The target is the SDO1/SBDS C-terminal domain-containing ribosome maturation protein from Agaricomycetes.

Target sequence: MRVRVTMPVNDGKRLREQIVEGAEKVEGDEMGQEEWEVVMLIDPGQFRVMNELLQKECKGKGRIETMSFAATASS

Starting nanobody, numbered sequentially along the chain: DVQLQASGGGSVQAGGSLRLSCVASQNIRDFYFMGWYRQVPGSQRERVALISRDSTIYAGSVEGRFTISRDNAKNSIYLQMNNLKPEDSAVYYCRAISSNIYWGQGTQVTVSS

The predicted pose of the binder on its target:
């Protein structure tokens, strides 16, 4: 499944390796001024683990959302 | 500090089997992921298998031959390696991922033809 994970940039610097390690493929990775955004393919069973990681390590400031394909990938 | 101890490596002939074990010094339920990685001299470490509470991931080259598992009561993960091939020869490392990332020392696996 394709997901988008977003979080404050300082949390992203700290957690990037843990988050992308669970991915089958990283399709996008942008460290902005305020937020880190990563788009990646994960096994559907990893969605709960990713959500738990965000809640515990990002104090609820991280988000994970599923993506409808095509429209986002064309950017 | 988290300690990971890998064991179970050794020498076997092609077609043989080995089972690797990795024991953690803390409750493995506290990790988001644990996994097995391997390194051949002159190459980077590659992910062989990864396990979480809800899923497993395998490298394509080992899928169907290797099985990762966990035993929370023993704070351990395992890698059952069947139908071993000479190209599976490498140093195998255990890894755990929480708020921090931890590596164990390697255990050598040698598969002779």

Every structure here is predicted, and every outcome comes from scoring those modelled interfaces rather than from measurement.

## Mutant 1: S55Q+R95H

The binder's S55, in CDR2, rests on target G45, while R95, in CDR3, forms salt bridges with target E17 and E21. The modelled interface deteriorates sharply. Q55 only grazes the target, and H95 makes just a hydrogen bond to E21. Histidine is shorter than arginine and mostly neutral, so it probably serves this acidic patch poorly.

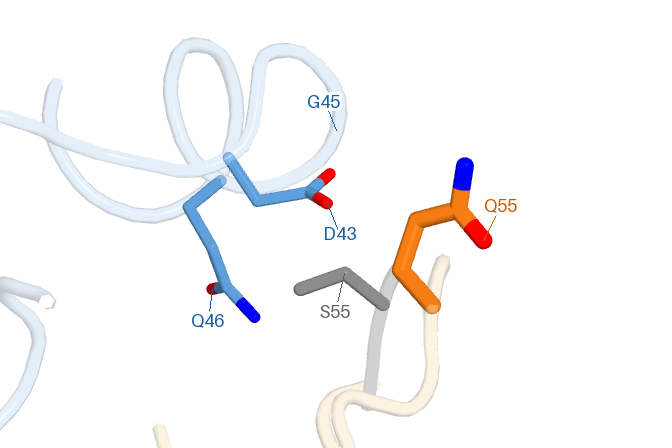
S55Q beside target D43, G45 and Q46, with the old side chain gray, the new one orange and target residues blue. Throughout, dashed lines are the polar contacts of just the one model drawn; the description keeps to bonds found in a majority of the models.

## Mutant 2: R95K+I97V

Both mutations fall in CDR3, where R95 pairs with the target's two glutamates and I97 lies against Q18 and E21. This mutant is superior by the score and becomes the working design. K95 keeps both salt bridges, V97 keeps both neighbors, and binder F33 and L50 now reach E21. Slimmer side chains may let the binder settle closer, though neither mutation can be credited alone.

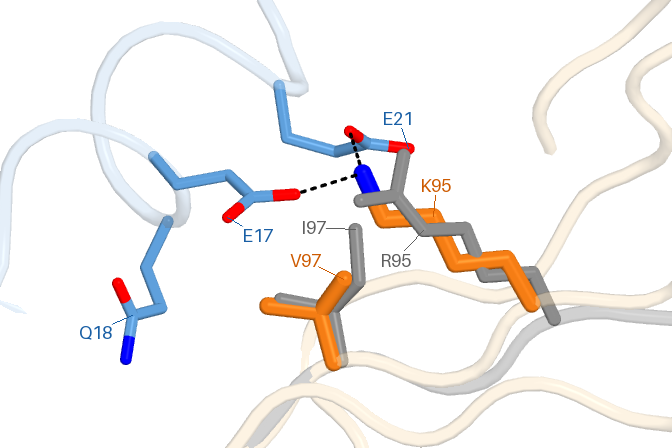
R95K+I97V with target E17, Q18 and E21.

## Mutant 3: S52R+S55I

In CDR2, S52 brushes target Q46 and V49, while S55 touches D43 and G45 and hydrogen-bonds to Q46. The mutant is far inferior, and the binder cannot be placed reliably. Two bulky replacements may overcrowd a loop lying close to the target.

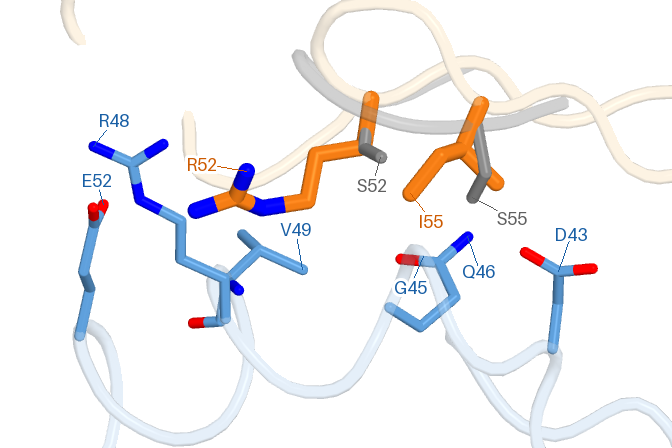
S52R+S55I laid onto the earlier pose, near target G45, Q46 and V49.

## Mutant 4: I57R+V97I

I57 of CDR2 leans on target E24, and V97 on Q18 and E21. The modelled interface deteriorates. R57 touches E24 without forming a salt bridge. The restored isoleucine keeps valine's partners, but binder F33 loses E21 while gaining Q46 and M50, suggesting a shifted fit.

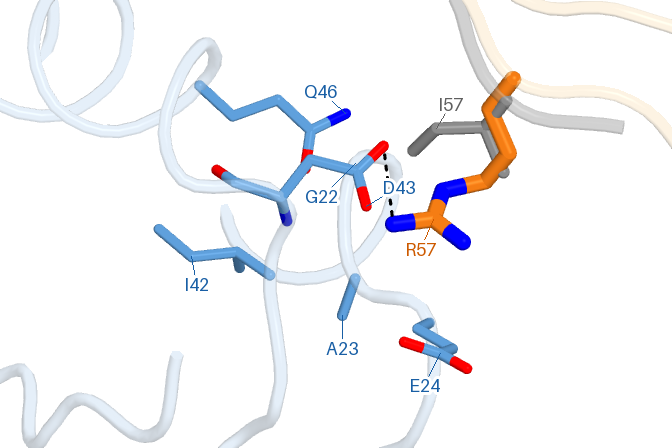
I57R near target G22, E24 and D43.

## Mutant 5: D54R+K95S

D54 of CDR2 sits against target G45, and K95 pairs with E17 and E21. The score falls steeply, and no dependable binding position emerges. Serine cannot supply lysine's charge, and R54 may be repelled by the target's nearby R48.

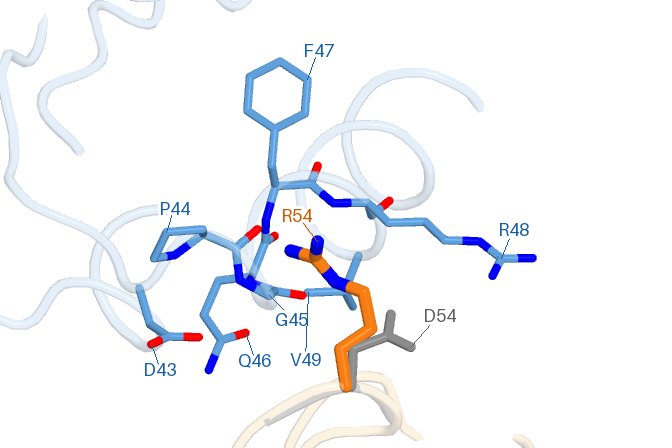
D54R laid onto the earlier pose, near target D43, G45 and R48.

## Mutant 6: S55K+S99E

S55 contacts target D43, G45 and Q46, and the backbone of S99, in CDR3, hydrogen-bonds to Q18. By the score this is far inferior, with the binder's placement left uncertain. Lysine may be too long for its site, and glutamate brings negative charge toward an already acidic helix.

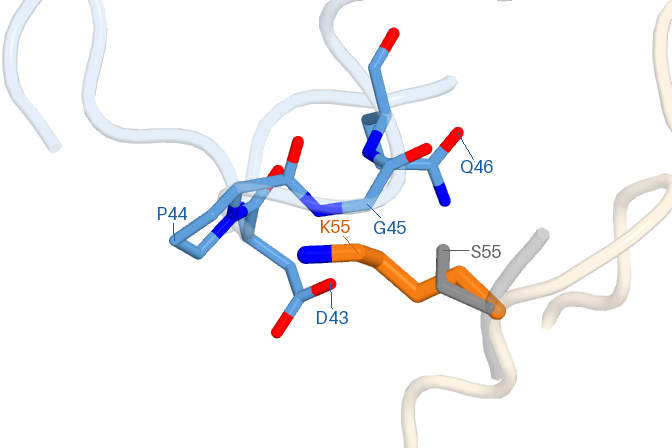
S55K laid onto the earlier pose, near target D43, G45 and Q46.

## Mutant 7: R53H+V97L

R53 of CDR2 makes a salt bridge with target E52, and V97 meets Q18 and E21. The result is an inferior modelled interface. H53 holds no lasting contact, so the lost ion pair is a likely cost. L97 keeps its neighbors, but binder F33 again leaves E21, as it does in mutant 4.

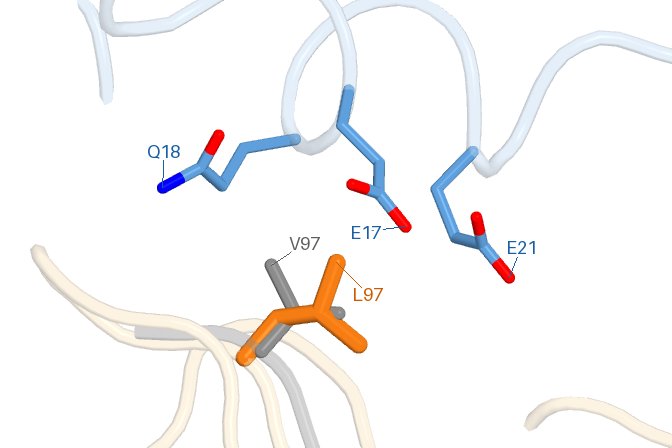
V97L with target E17, Q18 and E21.

## Mutant 8: Y32F+N100R

Y32 of CDR1 lies across target V49, E52, L53 and E57 and hydrogen-bonds to E57, while N100 of CDR3 skims Q18. The modelled interface deteriorates greatly. F32 trades V49 for K56 and loses the hydrogen bond, whereas R100 remains peripheral. The tyrosine hydroxyl may therefore matter, although the added arginine could contribute.

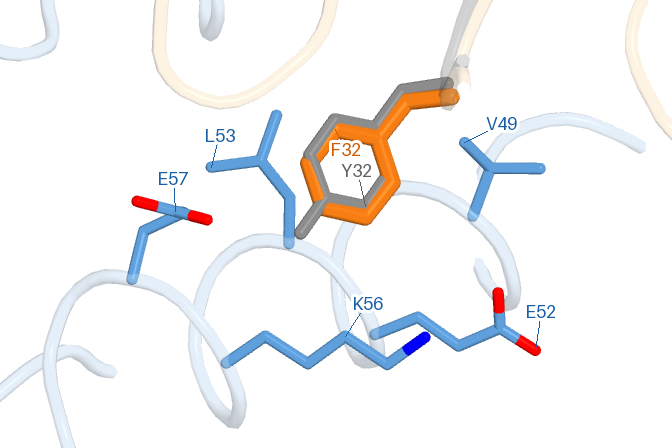
Y32F with target V49, E52, L53, K56 and E57.

## Mutant 9: S55K+I57L

S55 sits by target D43, G45 and Q46, and I57 by E24. This pair scores far below the working design. K55 gains a salt bridge with D43 but gives up G45 and Q46, L57 moves to G22, and binder D54 leaves G45. A new ion pair apparently cannot make up for a loosened loop.

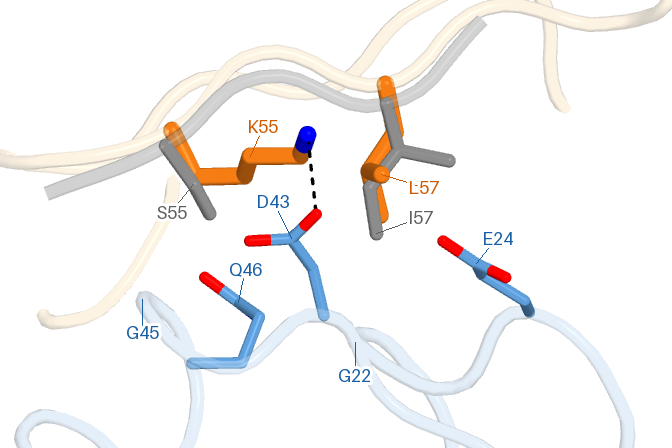
S55K+I57L near target G22, E24, D43 and G45.

## Mutant 10: I57P+N100Q

I57 touches target E24, and N100 lies at the edge of Q18. The mutant proves inferior. P57 contacts D43, and Q100 stays marginal. Binder D54 gains a salt bridge with R48, but K95 loses E17 and L50 loses E21. Proline's rigid backbone may reshape CDR2.

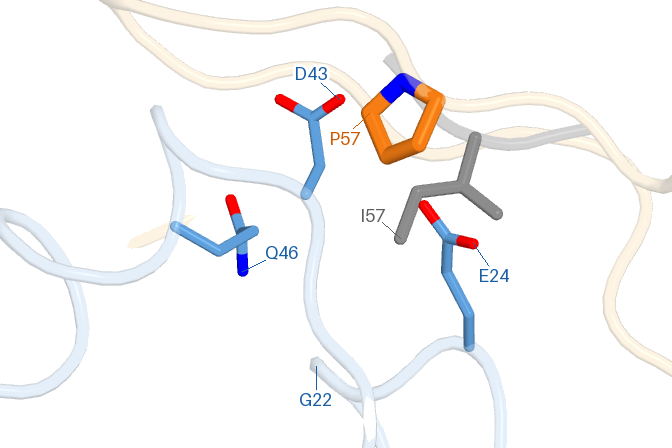
I57P near target G22, E24, D43 and Q46.

## Mutant 11: S52A+S98T

S52 has only glancing contact with target Q46 and V49, as does S98 of CDR3 with Q18. The modelled interface improves, and both mutations join the working design. The new residues remain marginal, but binder F33 gains Q46, D54 pairs with R48, and S55 switches its hydrogen bond from Q46 to D43. The benefit seems indirect and cannot be assigned to either mutation.

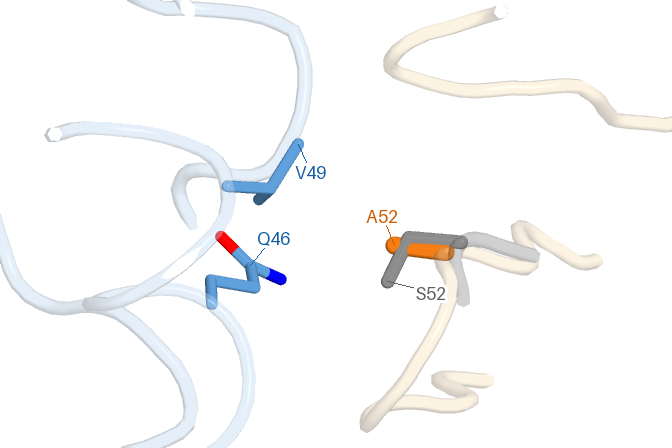
S52A beside target Q46 and V49.

## Mutant 12: F33I+I57F

F33 of CDR1 spans target E21, G22, Q46 and V49, and I57 now rests on G22. A large deterioration follows. I33 retains only E21 and V49, F57 shifts to E24, and binder S55 loses its bond to D43. Isoleucine probably cannot cover the surface that a flat ring does.

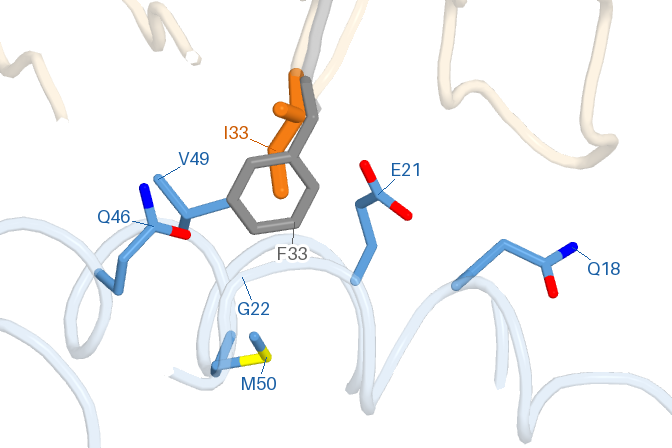
F33I near target E21, G22, Q46 and V49.

## Mutant 13: L50Y+R53Q

L50 of CDR2 touches target E21, while R53 pairs with E52 and lies near the like-charged R48. The mutant is far inferior by the score. Y50 meets G22 and Q46 instead, and binder I57 leaves G22, perhaps displaced by the ring. Q53 finds no stable partner, removing the possible repulsion but also the salt bridge.

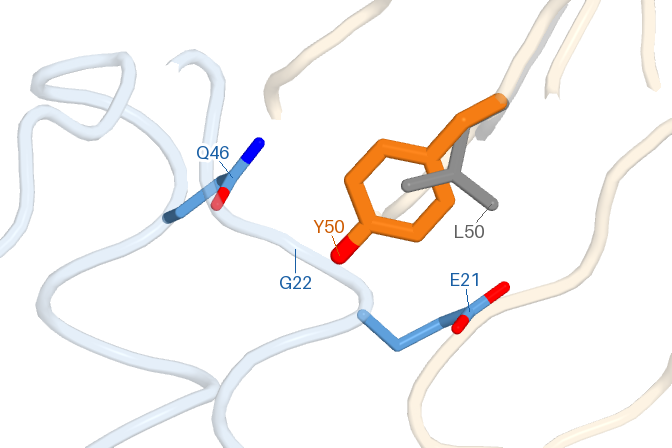
L50Y with target E21, G22 and Q46.

## Mutant 14: Y32W+L50T

Y32 lies along the target helix and bonds to E57, and L50 contacts E21. The modelled interface deteriorates so much that no trustworthy arrangement remains. Like phenylalanine, tryptophan lacks the hydroxyl, and threonine may be too short to replace leucine.

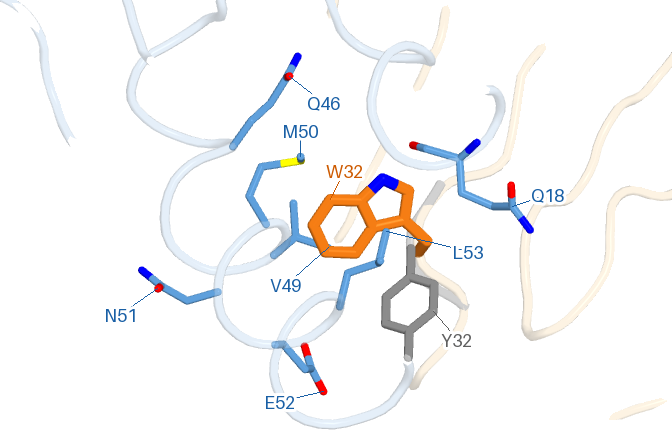
Y32W laid onto the earlier pose, near target V49, E52 and L53.

## Mutant 15: S55D+I57G

S55 hydrogen-bonds to target D43 and touches G45, and I57 covers G22. The score declines. D55 stays against D43 and G45 but sets one negative charge beside another, G57 has no persistent contact, and binder D54 loses R48. Repulsion and lost packing are both plausible causes.

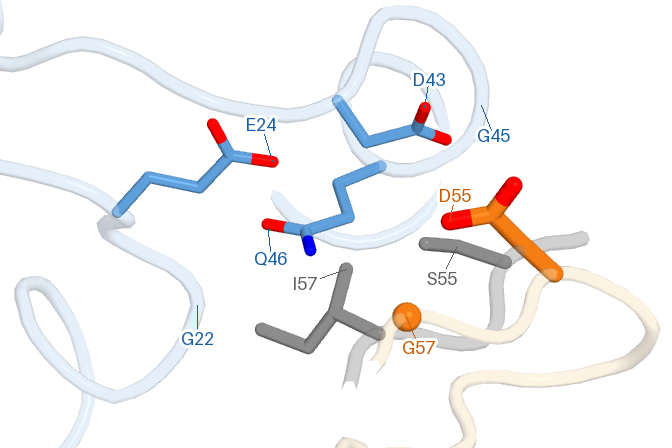
S55D+I57G near target G22, D43 and G45.

## Mutant 16: T98D+I101N

In CDR3, T98 grazes target Q18, and I101 lies against E17 and Q18. This mutant is markedly inferior. N101 gains a hydrogen bond to E17 but loses Q18, and D98 stays at the margin. Reduced nonpolar contact and extra negative charge may outweigh the new bond.

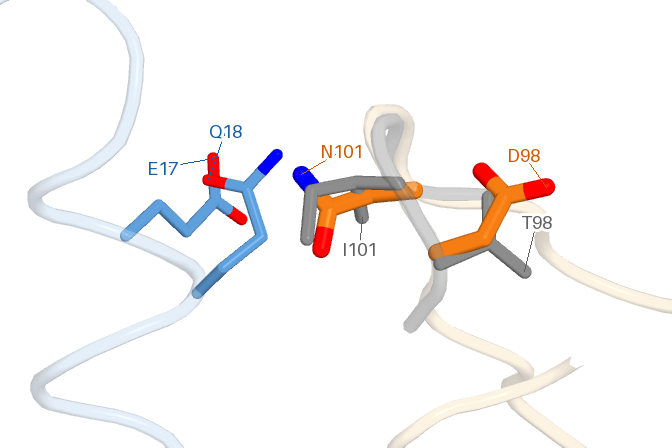
T98D+I101N with target E17 and Q18.

## Mutant 17: S55Y+K95Y

S55 contacts target D43 and G45, and K95 now pairs with E21 alone. The modelled interface deteriorates severely. Y55 spreads over D43, G45 and Q46 without serine's hydrogen bond, and Y95 offers E21 a hydrogen bond in place of a salt bridge. Bulk at 55 and lost charge at 95 are again the likely liabilities.

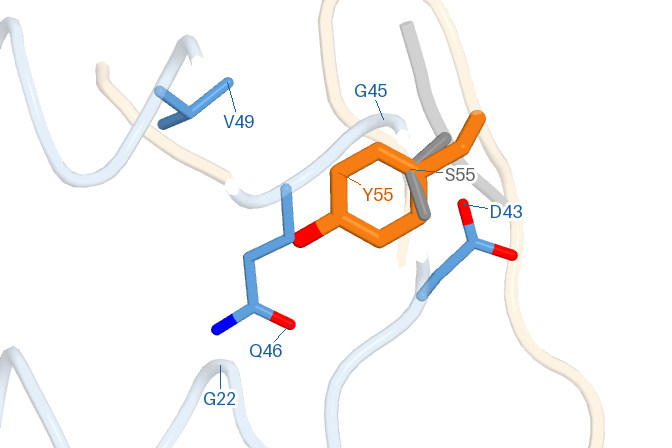
S55Y near target D43, G45 and Q46.

## The resulting design

Mutant 11 is the best overall, carrying S52A+R95K+I97V+S98T. Its interface is confidently predicted and far superior to the starting one by the score.

Final sequence: DVQLQASGGGSVQAGGSLRLSCVASQNIRDFYFMGWYRQVPGSQRERVALIARDSTIYAGSVEGRFTISRDNAKNSIYLQMNNLKPEDSAVYYCKAVTSNIYWGQGTQVTVSS

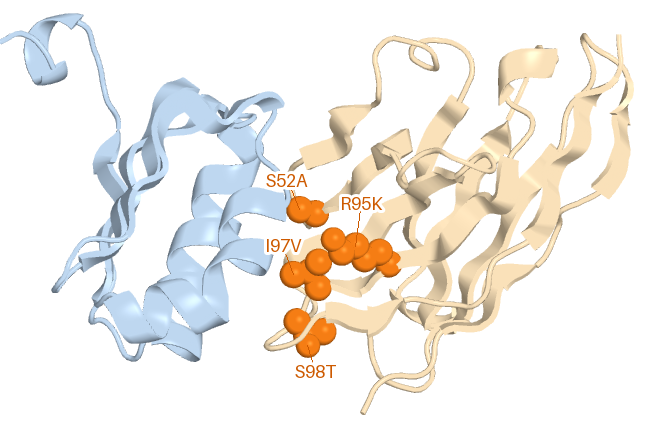
The final complex, with the target pale blue, the binder pale orange and side chains that differ from the start as orange spheres.

## What this target wants

Because every mutant changes two residues, preferences at single positions are inferences. The predictions favor a binder that surrounds target E21, with a positive charge at 95, compact nonpolar V97 and L50, and hydrogen bonds from framework Y37 and R47. Nearby, binder I101 covers E17 and Q18, and the S99 backbone bonds to Q18.

Along the target's other contacted helix, the predictions favor Y32 with its bond to E57, aromatic F33 reaching Q46 and V49, and complementary charges, with R53 facing E52 and D54 facing R48. CDR2 fares best with small residues at 52 and 55 and isoleucine at 57.

The changes to avoid are those that accompany poorer modelled interfaces: removing the positive charge at 53 or 95, enlarging 52, 55 or 97, replacing the CDR1 aromatics, and adding acidic residues near the target's acidic patches.